The target is phosphoglucosamine mutase from Thermosulfurimonas dismutans, and the sequence used here may represent a single domain of the enzyme. The binder is a nanobody (VHH).

Target sequence: MSVPQVLKNVKVKVKKPLDEIEGLSEKVRSIKEMLGDKGRILVRPSGTEPKYRVMVEGEDRGFIEELAEEVADFIKQRLC

Starting nanobody: EVQLVESGGGLVQAGGSLRLSCVASGITVEDAALAWYRQPPGNERDWVATIFVDLILYADSVKGRFTVSRDNAKNTLYLQMNSLEPEDTATYYCWDYARKIWGQGTLVTVSS

The predicted pose of the binder on its target:
Amino acid sequence: MSVPQVLKNVKVKVKKPLDEIEGLSEKVRSIKEMLGDKGRILVRPSGTEPKYRVMVEGEDRGFIEELAEEVADFIKQRLC
Amino acid sequence: EVQLVESGGGLVQAGGSLRLSCVASGITVEDAALAWYRQPPGNERDWVATIFVDLILYADSVKGRFTVSRDNAKNTLYLQMNSLEPEDTATYYCWDYARKIWGQGTLVTVSS
Repeated sequence: MSVPQVLKNVKVKVKKPLDEIEGLSEKVRSIKEMLGDKGRILVRPSGTEPKYRVMVEGEDRGFIEELAEEVADFIKQRLC
Repeated sequence: EVQLVESGGGLVQAGGSLRLSCVASGITVEDAALAWYRQPPGNERDWVATIFVDLILYADSVKGRFTVSRDNAKNTLYLQMNSLEPEDTATYYCWDYARKIWGQGTLVTVSS
């Protein structure tokens, strides 16, 4: 696979189900719509640790890095 | 039919400023996911900035110098470029993520 990928680990104080993080579902949906079939975004809680994983795939390395950081910061603002 | 038309390019000295415009038709800029890209001479097209509602992202190379904005009444996307460097010399394109459409481009030349 030649599509660039970025992975961010987001440490938080309190872990919540994804749908309980205010605004996250809408933000992820909007980003999925923007990426279309040219990229992917996946946000998942880490197993037992108070962390989330943010993964973004796409052709533009700089873009997907900034996009992943934006989503990571969004989560931090709500859970730290 | 969706069209994106860039303008505002030209010759500018290093340290100078320019504002580029991307006038859209067939879409509503306020609701659209749009980006600026640039293609330096002899190189591939590079991502510069993205705007989608309240999502605004910039490439590291332009942070603090470039600002993207829009005027919804004129259905226009802007790129304000300050502190221009010779490395910013490129043809600048706007891009519509949903329609996968490029504009024709506007040339920016930054002289030292």

The site spans two helical stretches of the target, K27 to L35 and G62 to E70, and neighbouring loop residues. It combines the hydrophobic side chains I31, M34, F63 and L67 with charged ones, including D37, K38, E66 and E70. Residues are numbered sequentially along each chain, not by an antibody scheme, and all mutations are in the nanobody. All structures and effects on binding described here are computed predictions, not laboratory measurements.

## Round 1

L55→K and L57→N replace two CDR2 leucines. L55 rests on target M34 and E70, and L57 on target F63, E66, L67 and E70. The predicted effect is strongly negative, and the starting design is kept. The variant cannot be placed reliably on the target, possibly because polar side chains cover this partly hydrophobic surface poorly.

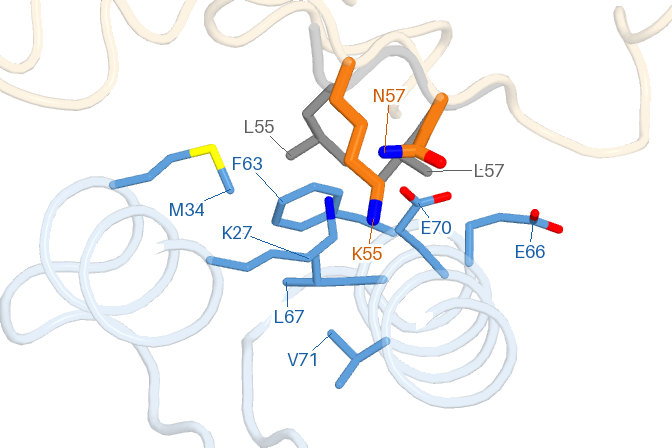
L55→K and L57→N overlaid on the earlier pose, with old side chains gray, new ones orange, and target residues, including M34, F63, L67 and E70, blue. The close-ups each come from a single predicted structure, whose polar contacts are dashed; the discussion ignores those that don't recur across predictions.

## Round 2

F52→L and Y58→H are both in CDR2, where F52 contacts target S30 and M34 and Y58 only grazes target E66. The pair is predicted to strengthen binding and becomes the best design so far. L52 and H58 keep the same partners, while binder L55 shifts from target M34 to I31. The smaller leucine may let the loop settle better against the helix, though neither mutation is tested alone.

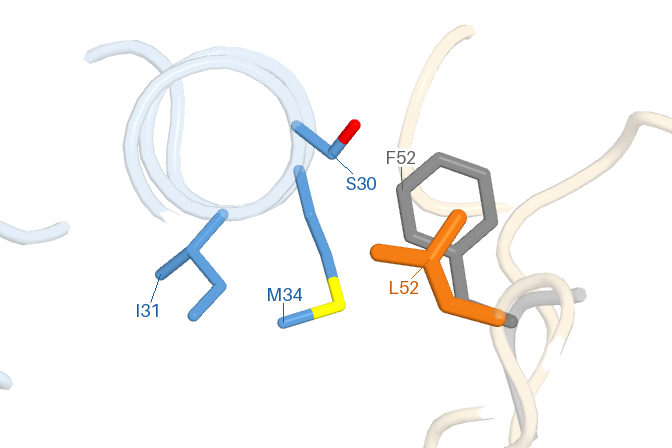
F52→L beside target S30, I31 and M34.

## Round 3

L52→F restores phenylalanine beside target S30 and M34, while Y97→A removes a CDR3 ring that lies against target M34 and F63. Together they are predicted to weaken binding greatly, and both are dropped. No dependable pose emerges. Since the starting design accommodates F52, loss of the tyrosine is the likelier cause.

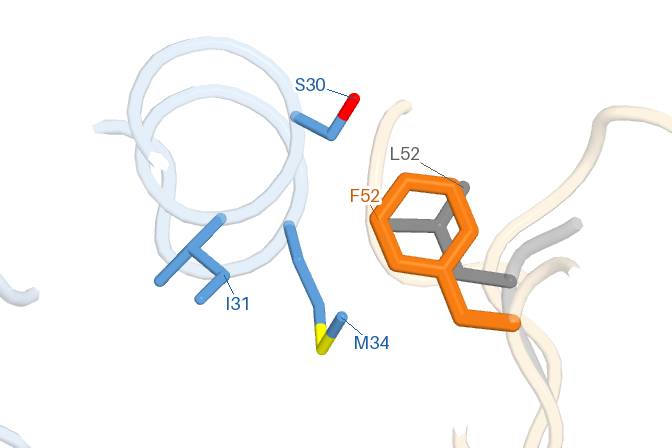
L52→F with target S30, I31 and M34.

## Round 4

L52→K alters a contact with target S30 and M34, and L55→M one with target I31 and E70. The predicted effect is about neutral, so the best design so far stands. K52 retains only target S30, whereas M55 adds target M34 to its partners. A loss at one position may offset a gain at the other.

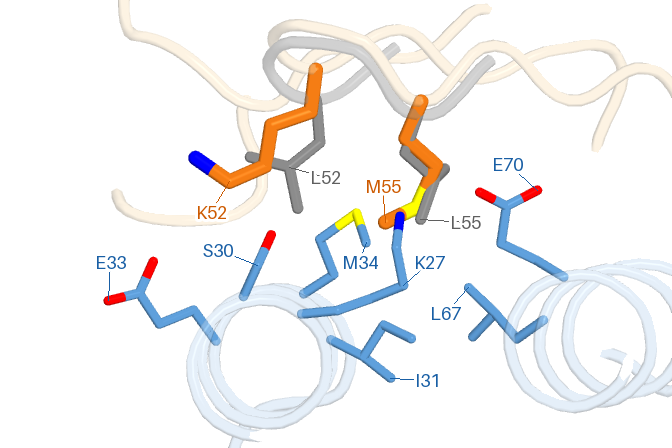
L52→K and L55→M near target S30, I31, M34 and E70.

## Round 5

L55→N replaces the leucine touching target I31 and E70, and Y97→I the tyrosine touching target M34 and F63. With a strongly negative predicted effect, neither is retained. The modelled placement is uncertain. Both mutations could disturb hydrophobic packing, but their shares cannot be separated.

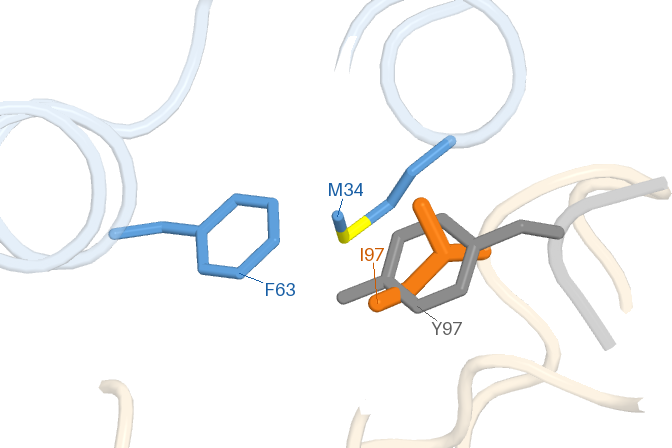
Y97→I beside target M34 and F63.

## Round 6

K100→A shortens a CDR3 lysine that, in the best design so far, only brushes target D37 and K38. Predicted binding is essentially unchanged, and lysine stays. A100 makes no lasting contact with the target, which suggests that the lysine contributes little in this design.

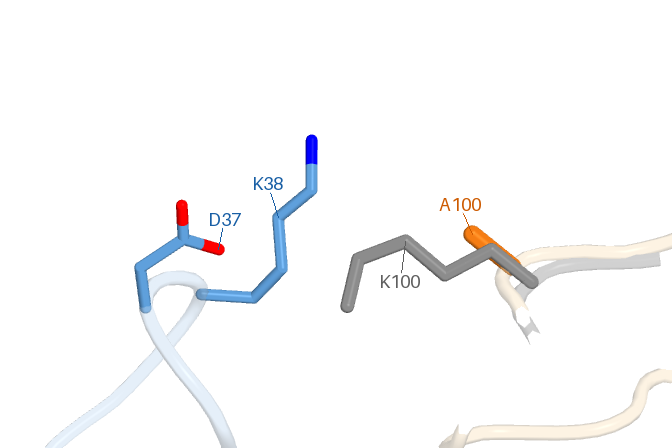
K100→A near target D37 and K38.

## Round 7

A33→V enlarges a CDR1 residue that sits against target M34, and K100→I replaces the lysine near target D37 and K38. The combination is predicted to weaken binding sharply and is discarded. It yields no reliable complex. Because the lysine is dispensable in round 6, crowding by the branched valine is plausible, although isoleucine could do harm of its own.

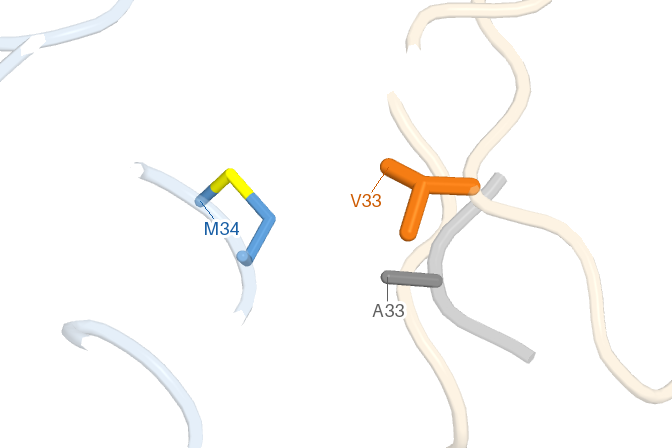
A33→V next to target M34.

## Round 8

Y97→Q alone replaces the ring that contacts target M34 and F63. The predicted effect is large and negative, so tyrosine stays. Q97 still touches target M34 and hydrogen-bonds to its backbone, but no longer reaches F63, and binder L55 loses target I31. The new hydrogen bond apparently cannot make up for the lost packing.

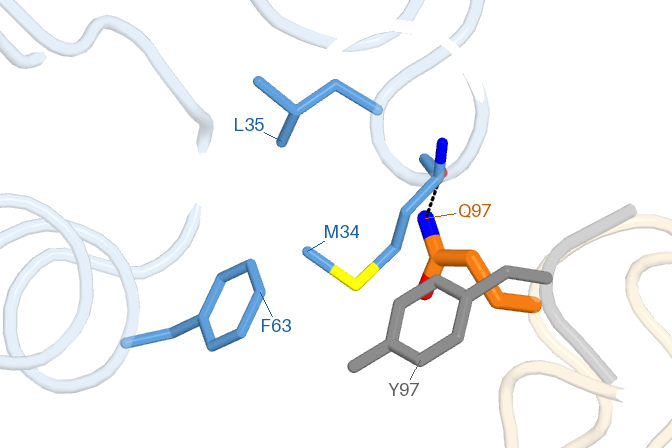
Y97→Q with target M34, L35 and F63.

## Round 9

Y97→V puts a small, branched hydrophobic residue in place of the same tyrosine on target M34 and F63. This is predicted to weaken binding greatly and is not adopted. The nanobody has no well-defined pose. Hydrophobicity alone seems insufficient here, perhaps because valine lacks tyrosine's reach and shape.

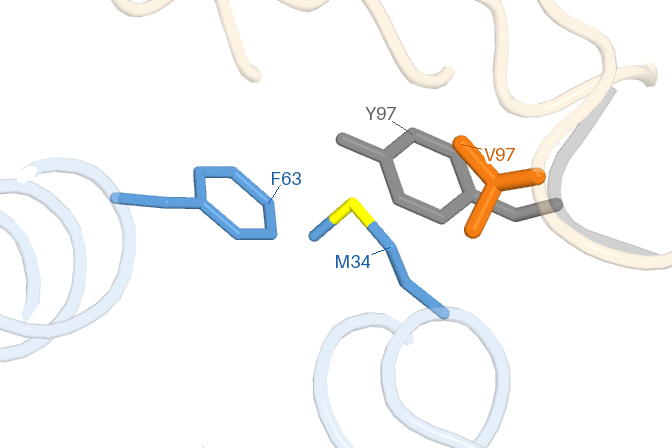
Y97→V beside target M34 and F63.

## Round 10

In CDR2, T50→V changes a residue contacting target F63, and L52→M one contacting target S30 and M34. The predicted effect is roughly neutral, and neither is carried forward. Both new side chains keep those partners. The backbone of binder D54 gains a hydrogen bond to target K27, while binder L55 loses target I31 and binder L57 loses target F63. These changes may balance out.

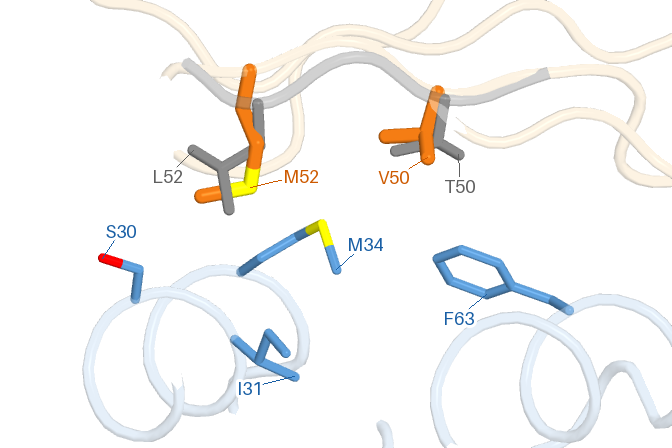
T50→V and L52→M with target S30, I31, M34 and F63.

## Round 11

Y97→F removes the hydroxyl from the ring on target M34 and F63, and K100→D reverses the charge near target D37 and K38. A strongly negative predicted effect leaves the best design so far unchanged. No trustworthy pose is obtained. The aspartate may be repelled by target D37, the hydroxyl may matter, or both.

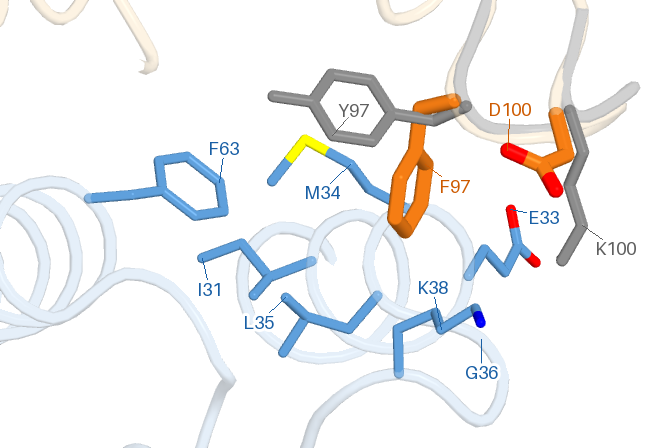
Y97→F and K100→D overlaid on the earlier pose, near target M34, K38 and F63.

## Round 12

L55→K replaces the leucine on target I31 and E70, and L57→P the one on target F63, E66, L67 and E70. The mutations are predicted to weaken binding severely, and both leucines stay. The variant's position on the target is unresolved. As in round 1, lost hydrophobic packing is a likely cause, and proline may also distort the backbone.

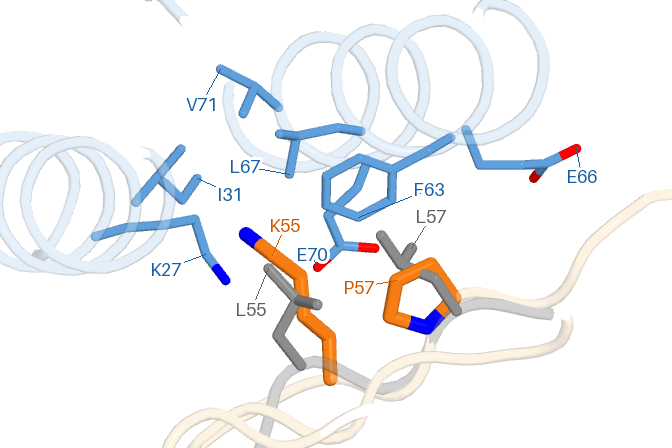
L55→K and L57→P overlaid on the earlier pose, near target I31, F63, L67 and E70.

## Round 13

L55→M is now made alone, at the leucine contacting target I31 and E70. The predicted effect is positive, giving a new best design so far. M55 keeps both partners and adds target M34 and L67. Its longer, flexible side chain probably spans the two helices more fully. This also suggests that L52→K masks a benefit in round 4.

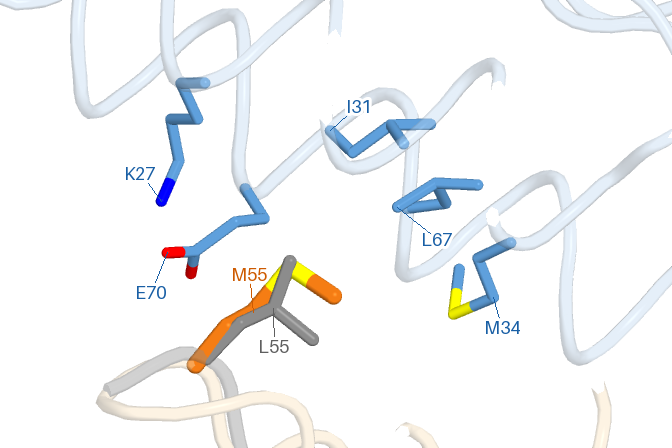
L55→M among target K27, I31, M34, L67 and E70.

## Round 14

A33→L enlarges the alanine against target M34, and K100→H replaces a lysine that now forms a salt bridge with target D37. The pair is predicted to weaken binding greatly and is set aside. L33 still touches target M34, while H100 contacts target K38 without the salt bridge. Binder M55 and Y97 lose target M34, and binder L52 loses target S30. In exchange, binder V53 meets target S30 and M34, and binder Y37 hydrogen-bonds to target D60. Extra bulk at position 33 may displace its neighbours, though the lost charge could contribute.

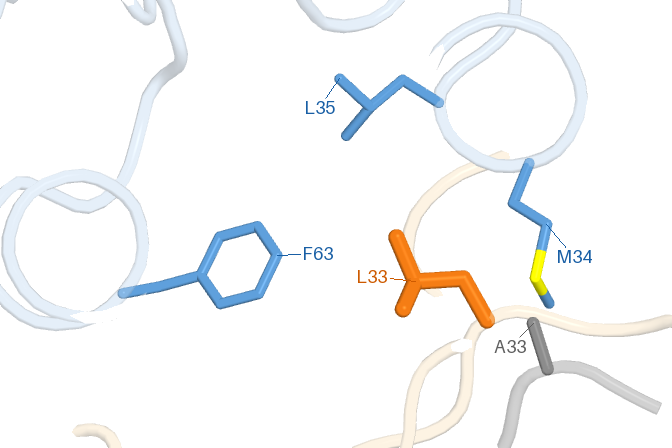
A33→L with target M34, L35 and F63.

## Round 15

V53→E changes a CDR2 residue with no stable target contact, and K100→R changes the lysine paired with target D37. Together they are predicted to strengthen binding, and both enter the best design so far. E53 hydrogen-bonds to target S30. R100 keeps the salt bridge and lies against target K38 despite their like charges, while binder M55 loses target M34. Either new side chain, or both, could explain the gain.

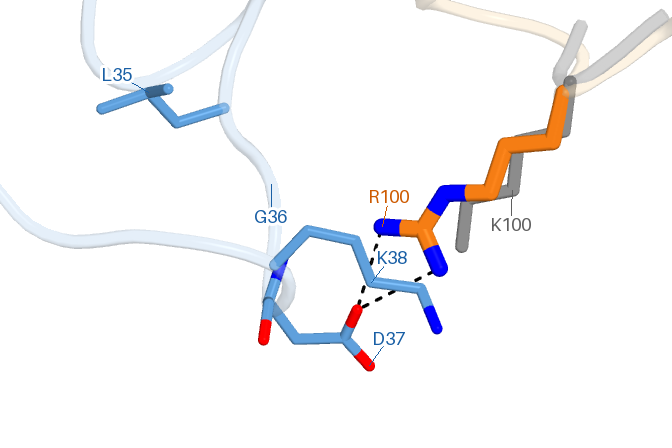
K100→R beside target L35, G36, D37 and K38.

## Round 16

L57→A trims the leucine that contacts target F63, E66, L67 and E70. The predicted effect is strongly negative, and leucine is retained. The complex can no longer be modelled with confidence. This single mutation points to L57 as an anchor, probably because a methyl group cannot cover the same stretch of helix.

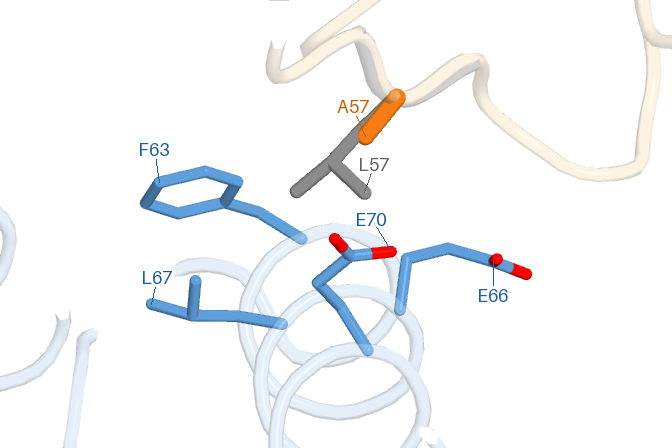
L57→A overlaid on the earlier pose, with target F63, E66, L67 and E70.

## Round 17

Y97→W enlarges the ring on target M34 and F63, and R100→F replaces the arginine engaging target D37 and K38. These mutations are predicted to weaken binding by a wide margin and are not kept. W97 retains both partners and adds target L35, and binder W47 gains target D60. F100 touches only target K38. The lost salt bridge or an awkward tryptophan fit may be responsible, but the contacts do not explain so large a drop.

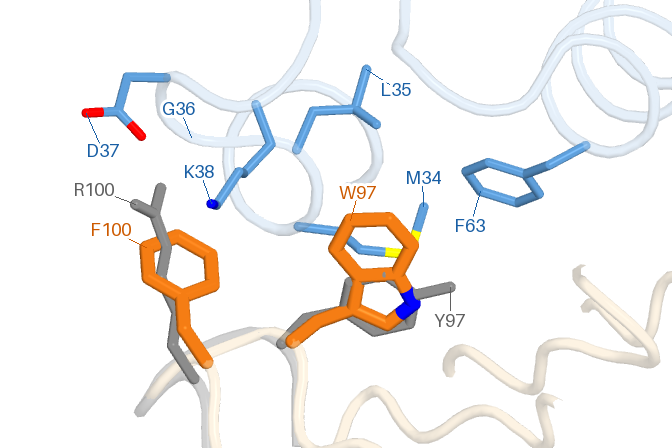
Y97→W and R100→F near target M34, L35, D37, K38 and F63.

## Round 18

Y97→N substitutes a short amide for the ring on target M34 and F63. Its predicted effect is strongly negative, so tyrosine remains. N97 hydrogen-bonds to the backbone of target M34 but loses the ring's packing. Binder A33, L52 and E53 lose target M34, I31 and S30, respectively. Binder T50 now touches target M34, and binder L52 and E53 lie by target E33, putting two negative charges close together. As with glutamine, a hydrogen bond appears to be a poor trade for tyrosine's fit.

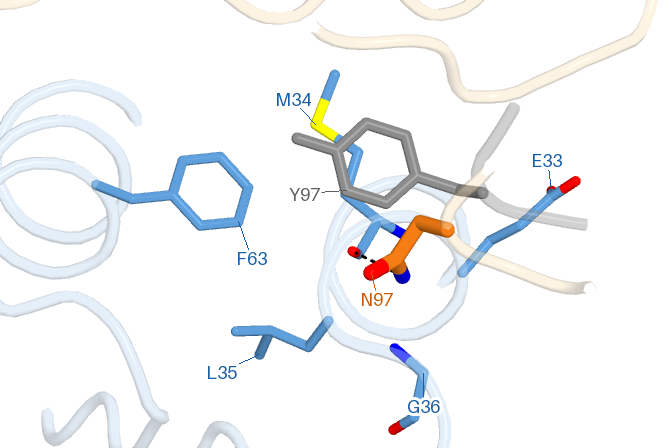
Y97→N with target E33, M34, L35, G36 and F63.

## Final design and preferences of the site

The best design overall comes from round 15 and carries F52→L, V53→E, L55→M, Y58→H and K100→R. Its interface is modelled with confidence, and it is predicted to bind far better than the starting nanobody.

Final sequence: EVQLVESGGGLVQAGGSLRLSCVASGITVEDAALAWYRQPPGNERDWVATILEDMILHADSVKGRFTVSRDNAKNTLYLQMNSLEPEDTATYYCWDYARRIWGQGTLVTVSS

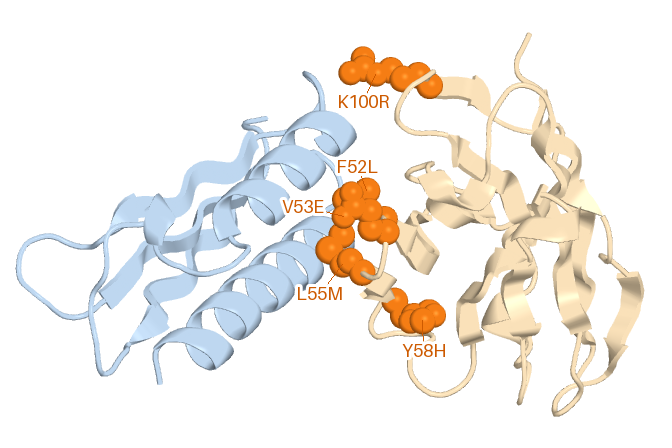
The final complex, with the target pale blue, the binder pale orange, and side chains that differ from the start as orange spheres.

The predictions favor close hydrophobic packing around target M34, F63 and L67. The clearest anchors are binder L57, along the helix bearing target F63, and binder Y97, across target M34 and F63. Methionine is preferred to leucine at binder position 55, and leucine or methionine appears to suit position 52. Binder A33, W47 and T50 complete the packing.

Around this core, the predictions favor binder E53 and R100 as a pair, providing a hydrogen bond to target S30 and a salt bridge to target D37. Binder K63, which is never varied, pairs with target E66.

The changes to avoid are shortening binder L57 and replacing binder Y97 with small aliphatic or amide side chains. Evidence from paired mutations, which is less certain, also argues against other aromatic residues at binder position 97, residues larger than alanine at 33, lysine or asparagine at 55, asparagine or proline at 57, and acidic or bulky uncharged residues at 100.